# Side-chain changes in a nanobody designed against ribonuclease VapC

The target is the bacterial ribonuclease VapC.

Target sequence: MIIADTNIFLAVLLEEPEREALIRLTSGEIVVAPEVLPYEMGNALSALVKKGRIVEDDAGRVLHYARQIPVQLKPVDIAVALSIAVSAGIYAYDAYFIQTALSFRCPLLTLDRRMRQVAQEVGVEVMEVVL

Starting nanobody, numbered sequentially along its chain: EVQLLESGGGEVQPGGSLRLSCAASGFTVTSYYMSWYRQAPGKQREWVSVIRFLGKTRYAESVKGRFTISRDNAKNTLYLQMSSLRAEDTAVYYCVRLPPPLLGISVGGPTYWGQGTLVTVKP

Here is the predicted structure of the unmutated complex.
Amino acid sequence: MIIADTNIFLAVLLEEPEREALIRLTSGEIVVAPEVLPYEMGNALSALVKKGRIVEDDAGRVLHYARQIPVQLKPVDIAVALSIAVSAGIYAYDAYFIQTALSFRCPLLTLDRRMRQVAQEVGVEVMEVVL
Amino acid sequence: EVQLLESGGGEVQPGGSLRLSCAASGFTVTSYYMSWYRQAPGKQREWVSVIRFLGKTRYAESVKGRFTISRDNAKNTLYLQMSSLRAEDTAVYYCVRLPPPLLGISVGGPTYWGQGTLVTVKP
Repeated sequence: MIIADTNIFLAVLLEEPEREALIRLTSGEIVVAPEVLPYEMGNALSALVKKGRIVEDDAGRVLHYARQIPVQLKPVDIAVALSIAVSAGIYAYDAYFIQTALSFRCPLLTLDRRMRQVAQEVGVEVMEVVL
Repeated sequence: EVQLLESGGGEVQPGGSLRLSCAASGFTVTSYYMSWYRQAPGKQREWVSVIRFLGKTRYAESVKGRFTISRDNAKNTLYLQMSSLRAEDTAVYYCVRLPPPLLGISVGGPTYWGQGTLVTVKP
């Protein structure tokens, strides 16, 4: 099992340079995420359209393919996640992924350096991404 | 029902040009990875080109700079523009809908193949 951050899904779906490495690293693994993932993707895609980084048709195609990724969505212990967020000075949304990784004792896959640091500090294994 | 119908094959002199078309039905070409493969007599099928759902294109080294993959959403059609054709380009060319590579456990719908269209480049 691997806990994947929202940016992992977006990097693959938006065809970022990390795409091939991420597909290889997750091959044959069950991918897990907190239940907030679909809403976070929606927010991120709308922001990219608003910034002119992608067009509306691209956002629709990304959502179409995102629904085909077999992801196990897990409920979050928000109180535990909030404690992590406050203690580490990170946003609660990042802590939801870290709490999920703790709960299932699974490695975390993220492209965010601060999230990696916090995860490691609380005893979560973080997967190495090599381009 | 998914259907892929190729056309535009034929005979051409070396250095000539052809444009292959693939009319798709049962799905939208811009929602999938669309690809061309070819099979020369007595050889294995080989990948030629792909256009990804966000429009990025990739080419086999043997055709790079000579072939261009494209699509038309309004006509739901995939194209392969071939130029500077060589005898070694002689093959049956197939339109292919690929399952996209995704995260995690191997997820893929079936791969769909067209019937093929013959391209013959005279020696």

All structures here were modelled, and the effects on binding were computed from them rather than measured.

## 1. Phe53Met and Leu102Phe

Together, Phe53Met in the binder's CDR2 loop and Leu102Phe in CDR3 were predicted to impair binding. In the starting design, the first parent, Phe53 lay against target Leu13, Arg61, Val62 and Tyr65, while Leu102 met target Gln68 and Ile69. The variant could not be placed reliably on the target, so contacts could not explain the loss or assign it to either change. Neither was kept.

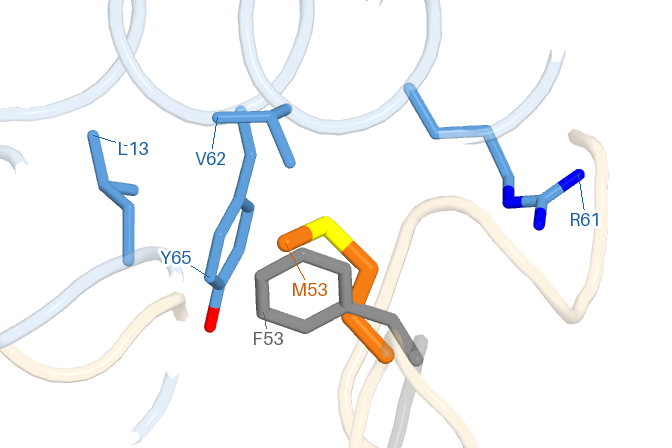
Phe53Met beside target Leu13, Arg61, Val62 and Tyr65, with the old side chain gray, the new one orange and target residues blue. Each close-up shows one of several predicted models, with close polar atoms joined by dashes; only those that persist from model to model count as bonds in the text.

## 2. Lys56Arg

Lys56Arg, in CDR2, left predicted affinity about the same. Like lysine, arginine rested against target Glu15 and hydrogen-bonded to its backbone, suggesting that either long, positive side chain could serve. Binder Val107 lost contact with target Pro70 at no evident cost. The parent was retained.

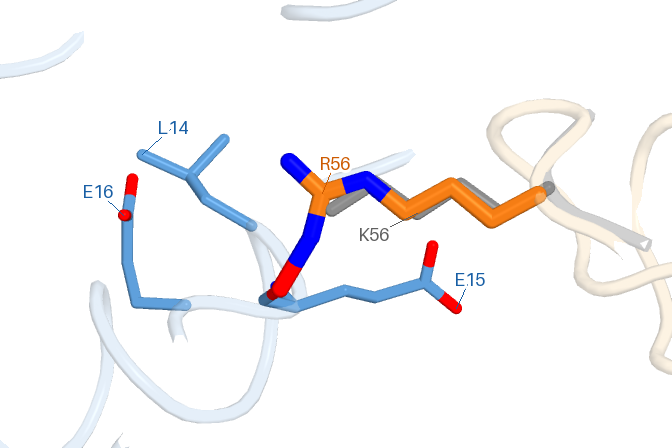
Lys56Arg with target Leu14, Glu15 and Glu16.

## 3. Lys56Asn

Lys56Asn was computed to be roughly neutral. The shorter, uncharged asparagine gave up lysine's packing against target Glu15 but still hydrogen-bonded to that residue. A positive charge therefore seemed dispensable here, at least while a polar contact remained. Lys56 stayed.

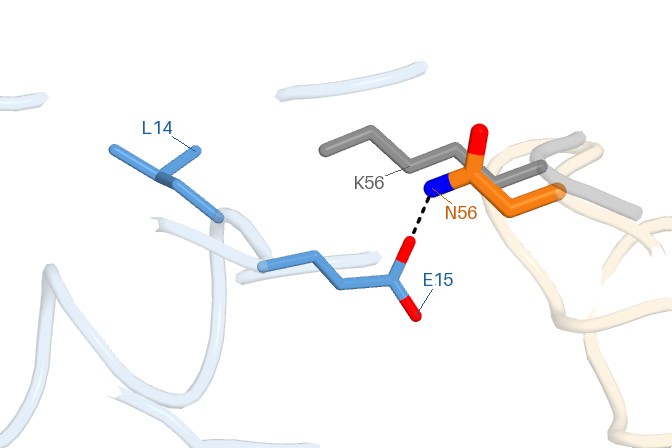
Lys56Asn next to target Leu14 and Glu15.

## 4. Arg52Thr and Leu103Met

With Arg52Thr in CDR2 and Leu103Met in CDR3, predicted affinity rose sharply. Arg52 had formed a salt bridge with target Glu20, but sat near the like charge of target Arg19. Threonine removed both the attraction and the repulsion, stayed against target Glu15 and added a hydrogen bond to it.

Met103 kept leucine's contacts with target Ile8, Phe9, Val12 and Thr26, and reached Val31 and Ile69 in place of Leu22. Its flexible, unbranched chain may fit this largely hydrophobic pocket better. Elsewhere, backbone hydrogen bonds from binder Tyr32 and Phe53 disappeared. This variant alone could not divide the credit, and both changes entered the new parent.

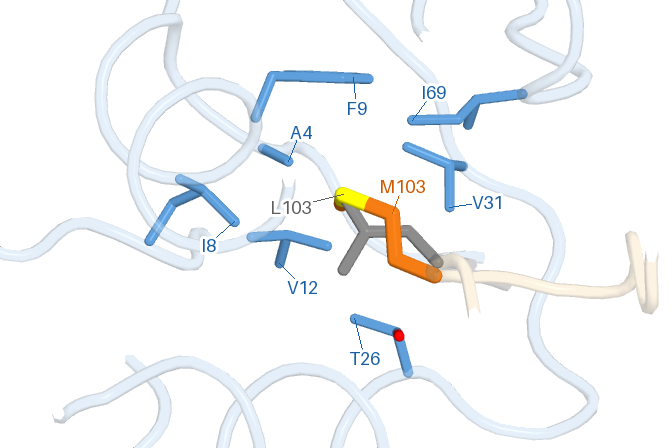
Leu103Met among target Ile8, Phe9, Val12, Thr26, Val31 and Ile69.

## 5. Lys56Ala

Lys56Ala was expected to reduce affinity. In the current parent, Lys56 hydrogen-bonded to the backbones of target Leu14 and Glu15, whereas alanine only grazed Glu15. Since arginine and asparagine had been tolerated in the earlier parent, the missing hydrogen bonding was a likelier cause than the missing charge. The change was dropped.

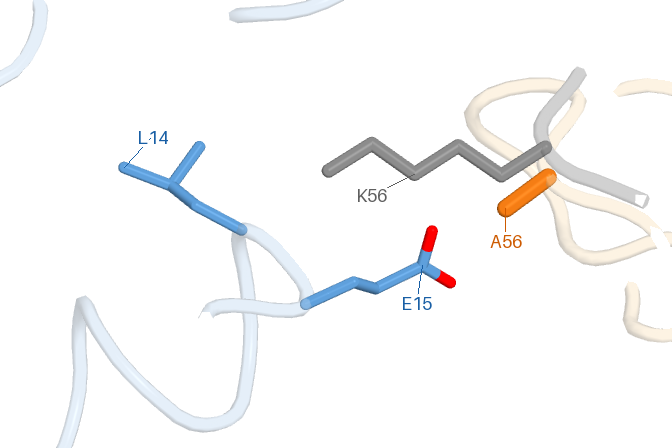
Lys56Ala alongside target Leu14 and Glu15.

## 6. Tyr33Phe

In CDR1, Tyr33Phe was predicted to weaken binding. Tyrosine had hydrogen-bonded to target Glu15 and Arg19, while phenylalanine merely leaned on Arg19. The side chains differ only by a hydroxyl, which pointed to that group as the useful feature beside these charged residues. Tyr33 was retained.

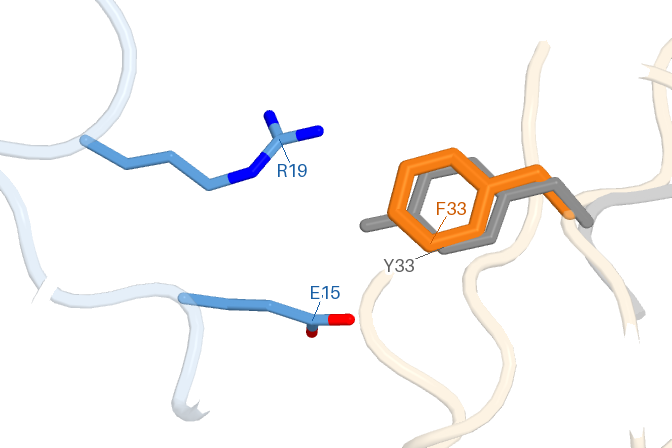
Tyr33Phe with target Glu15 and Arg19.

## 7. Tyr33His

Predicted affinity fell with Tyr33His. Histidine can form hydrogen bonds, but it made only glancing contact with target Glu15, probably because it cannot reach as far as tyrosine's hydroxyl. The backbone hydrogen bond from binder Pro101 to target Arg19 also vanished, and binder Arg58 came near that same positive residue. The parent stood.

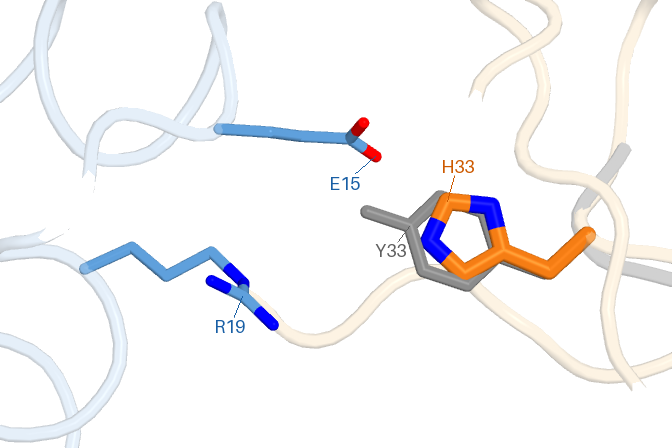
Tyr33His near target Glu15 and Arg19.

## 8. Phe53Tyr

Phe53Tyr was predicted to improve binding. The ring stayed against target Arg61 and Tyr65, lost contact with Val62, and now carried a hydroxyl that bonded to the backbone of target Leu13. The gain plausibly came from satisfying a polar backbone group while preserving most of the aromatic packing. This variant became the parent.

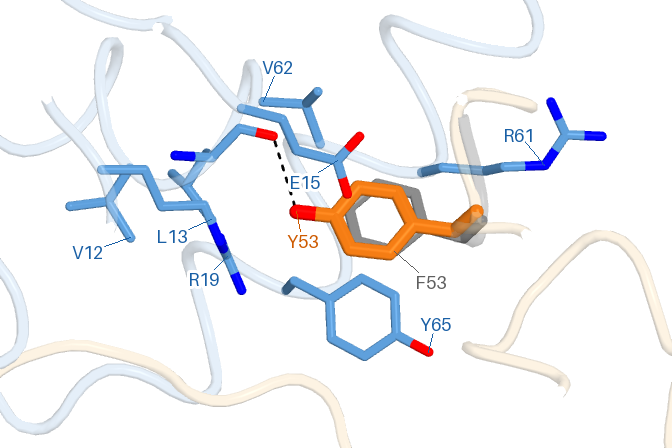
Phe53Tyr amid target residues including Leu13, Arg61, Val62 and Tyr65.

## 9. Tyr53Val and Leu54His

The CDR2 pair Tyr53Val and Leu54His was computed to be strongly unfavorable. In the parent, Tyr53 supplied its ring and hydroxyl, and Leu54 lay against target Leu14, Glu15 and Asp58. Valine lacks tyrosine's reach, and histidine is more polar than leucine, so either could have disrupted this patch. With no dependable model of the new complex, that remained conjecture. Both changes were discarded.

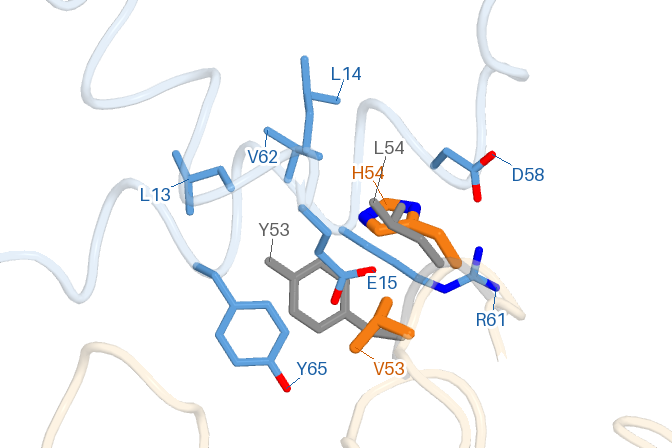
Tyr53Val and Leu54His, with the variant laid onto the parent's pose, near target Leu13, Leu14, Glu15, Asp58, Arg61 and Tyr65.

## 10. Pro100Gly

Pro100Gly, in CDR3, was expected to reduce affinity greatly. Proline had rested on target Tyr65, but glycine made no consistent contact, and the backbone hydrogen bond from binder Gly104 to target Thr26 was lost. Glycine both removes nonpolar surface and loosens the backbone, and either effect might have mattered. The parent was unchanged.

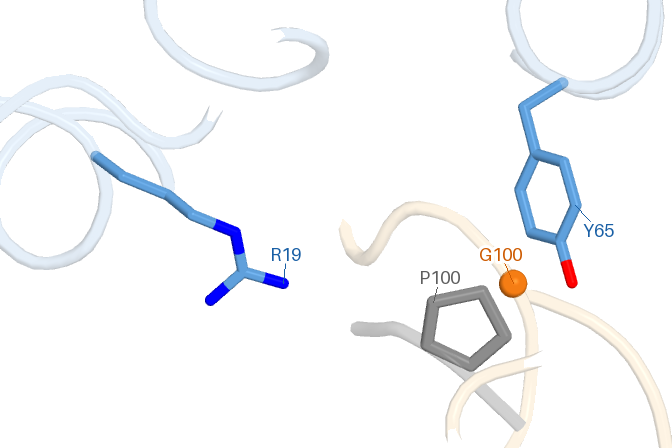
Pro100Gly with target Arg19 and Tyr65.

## 11. Leu102Ala

Predicted affinity fell steeply with Leu102Ala. Leucine had packed against target Gln68 and Ile69, whereas alanine just brushed Ile23. Its binder neighbors suffered too: Pro101 lost its backbone hydrogen bond to target Arg19, and Met103 its contact with target Ile8. Leucine's bulk may thus help seat this stretch of CDR3, and it was kept.

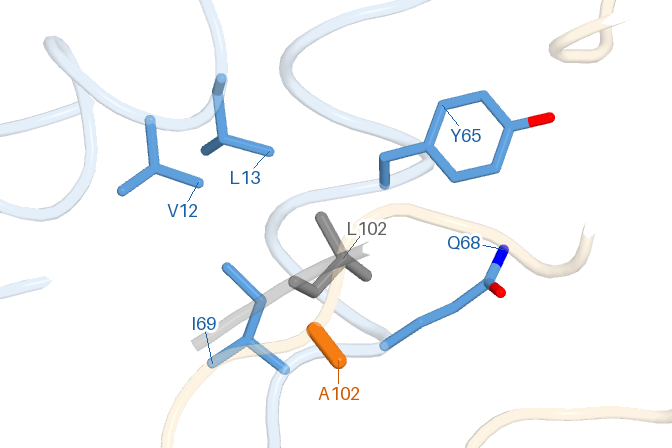
Leu102Ala among target Val12, Leu13, Tyr65, Gln68 and Ile69.

## 12. Tyr32Val and Leu102Phe

Combining Tyr32Val in CDR1 with Leu102Phe was predicted to impair binding. Position 32 hardly met target Tyr65 with either side chain. Phe102 spread across target Val12, Leu13, Arg19, Tyr65 and Ile69, but further along CDR3, backbone hydrogen bonds from Gly104 to target Thr26 and from Ile105 to target Glu29 disappeared.

The larger ring may have displaced the loop, or Tyr32 may have supported the binder's own structure. As in variant 1, Leu102Phe came with another change and could not be blamed alone. Neither change was adopted.

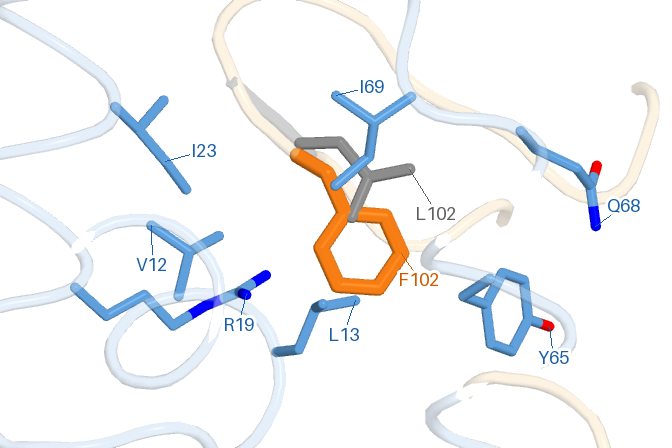
Leu102Phe with target Val12, Leu13, Arg19, Tyr65, Gln68 and Ile69.

## 13. Pro101Trp

Pro101Trp, in CDR3, was computed to be unfavorable. Tryptophan gained packing against target Ile23, but proline's backbone hydrogen bond to target Arg19 was gone. Binder Leu102 shifted its contacts, and Ile105 lost its backbone pairing with target Glu29. The bulky ring seemed to rearrange the loop at a cost its new contact did not repay, and Pro101 stayed.

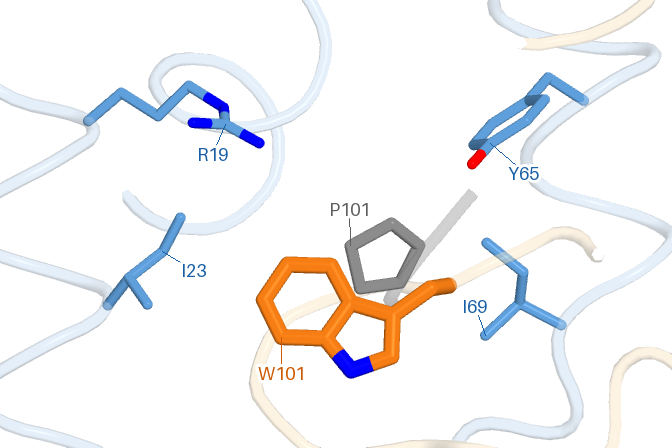
Pro101Trp, with the parent laid onto the variant's pose, near target Arg19, Ile23, Tyr65 and Ile69.

## 14. Thr52Arg

Restoring the starting residue with Thr52Arg made little difference to predicted affinity. Arginine traded threonine's hydrogen bond to target Glu15 for the salt bridge with Glu20, again close to the positive Arg19, and these effects may have roughly cancelled. This suggested that Leu103Met had supplied most of the gain in variant 4, although the parent had since acquired Tyr53. Thr52 was carried forward.

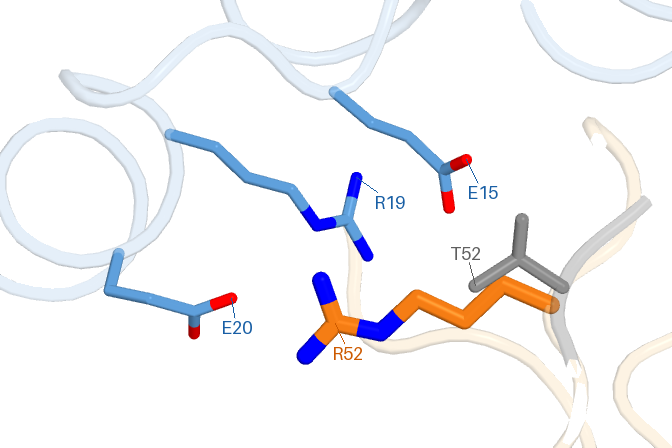
Thr52Arg beside target Glu15, Arg19 and Glu20.

## 15. Pro100Ile

Pro100Ile was expected to enhance affinity. Like proline, isoleucine lay against target Tyr65. Around it, binder Leu102 exchanged target Gln68 for Tyr65, Ile105 reached target Pro70, and the Tyr53 backbone bonded to target Arg61. Meanwhile, binder Gly104 lost its bond to target Thr26, and Met103 its contact with target Ile69.

No single contact clearly explained the gain. Set beside the glycine result, it suggested that position 100 needed nonpolar bulk more than proline's rigidity. The change was kept.

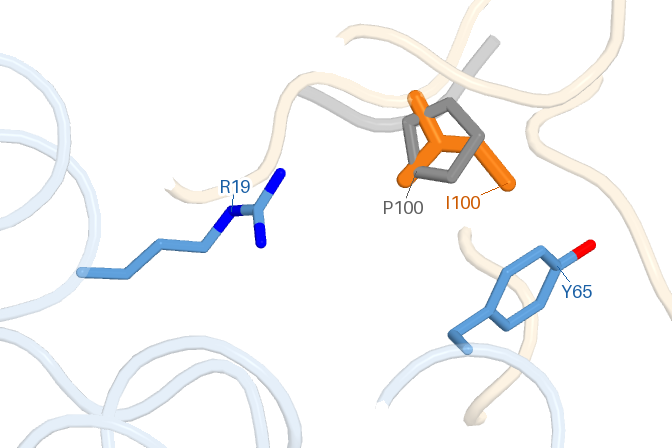
Pro100Ile with target Arg19 and Tyr65.

## The final design

Variant 15 was the best overall, carrying Arg52Thr, Phe53Tyr, Pro100Ile and Leu103Met. It was predicted to bind far better than the start, and its interface was modelled with confidence.

Final sequence: EVQLLESGGGEVQPGGSLRLSCAASGFTVTSYYMSWYRQAPGKQREWVSVITYLGKTRYAESVKGRFTISRDNAKNTLYLQMSSLRAEDTAVYYCVRLPIPLMGISVGGPTYWGQGTLVTVKP

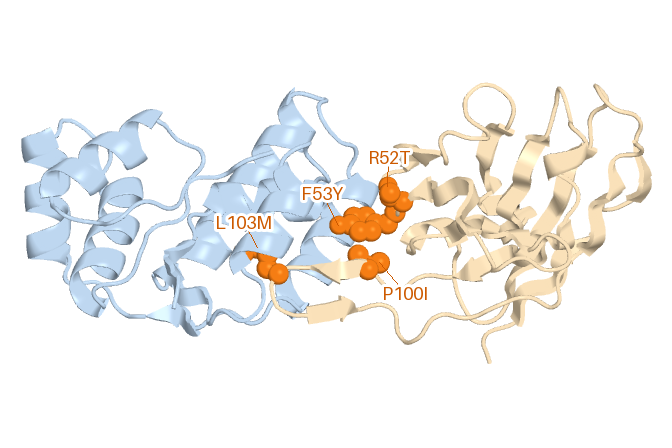
The whole final complex, with the target pale blue, the binder pale orange and side chains that differ from the start as orange spheres.

## What VapC wants from a binder

In CDR3, the predictions favor medium-sized hydrophobic side chains: isoleucine at 100 against target Tyr65, leucine at 102 against Tyr65 and Ile69, and methionine at 103 in the pocket lined by Ile8, Phe9, Val12, Thr26 and Val31. Proline is preferred to tryptophan at 101.

In CDR1 and CDR2, they favor hydrogen bonding: tyrosine at 33 for target Glu15 and Arg19, tyrosine at 53 for the target's Leu13 backbone, and a donor at 56, not necessarily charged, for target Glu15. Position 52 accepts threonine or arginine.

The predictions argue against glycine at 100, alanine at 56 or 102, and loss of the hydroxyl at 33. Methionine or valine at 53, histidine at 54, valine at 32 and phenylalanine at 102 also warrant caution, though each was tried only as part of a pair.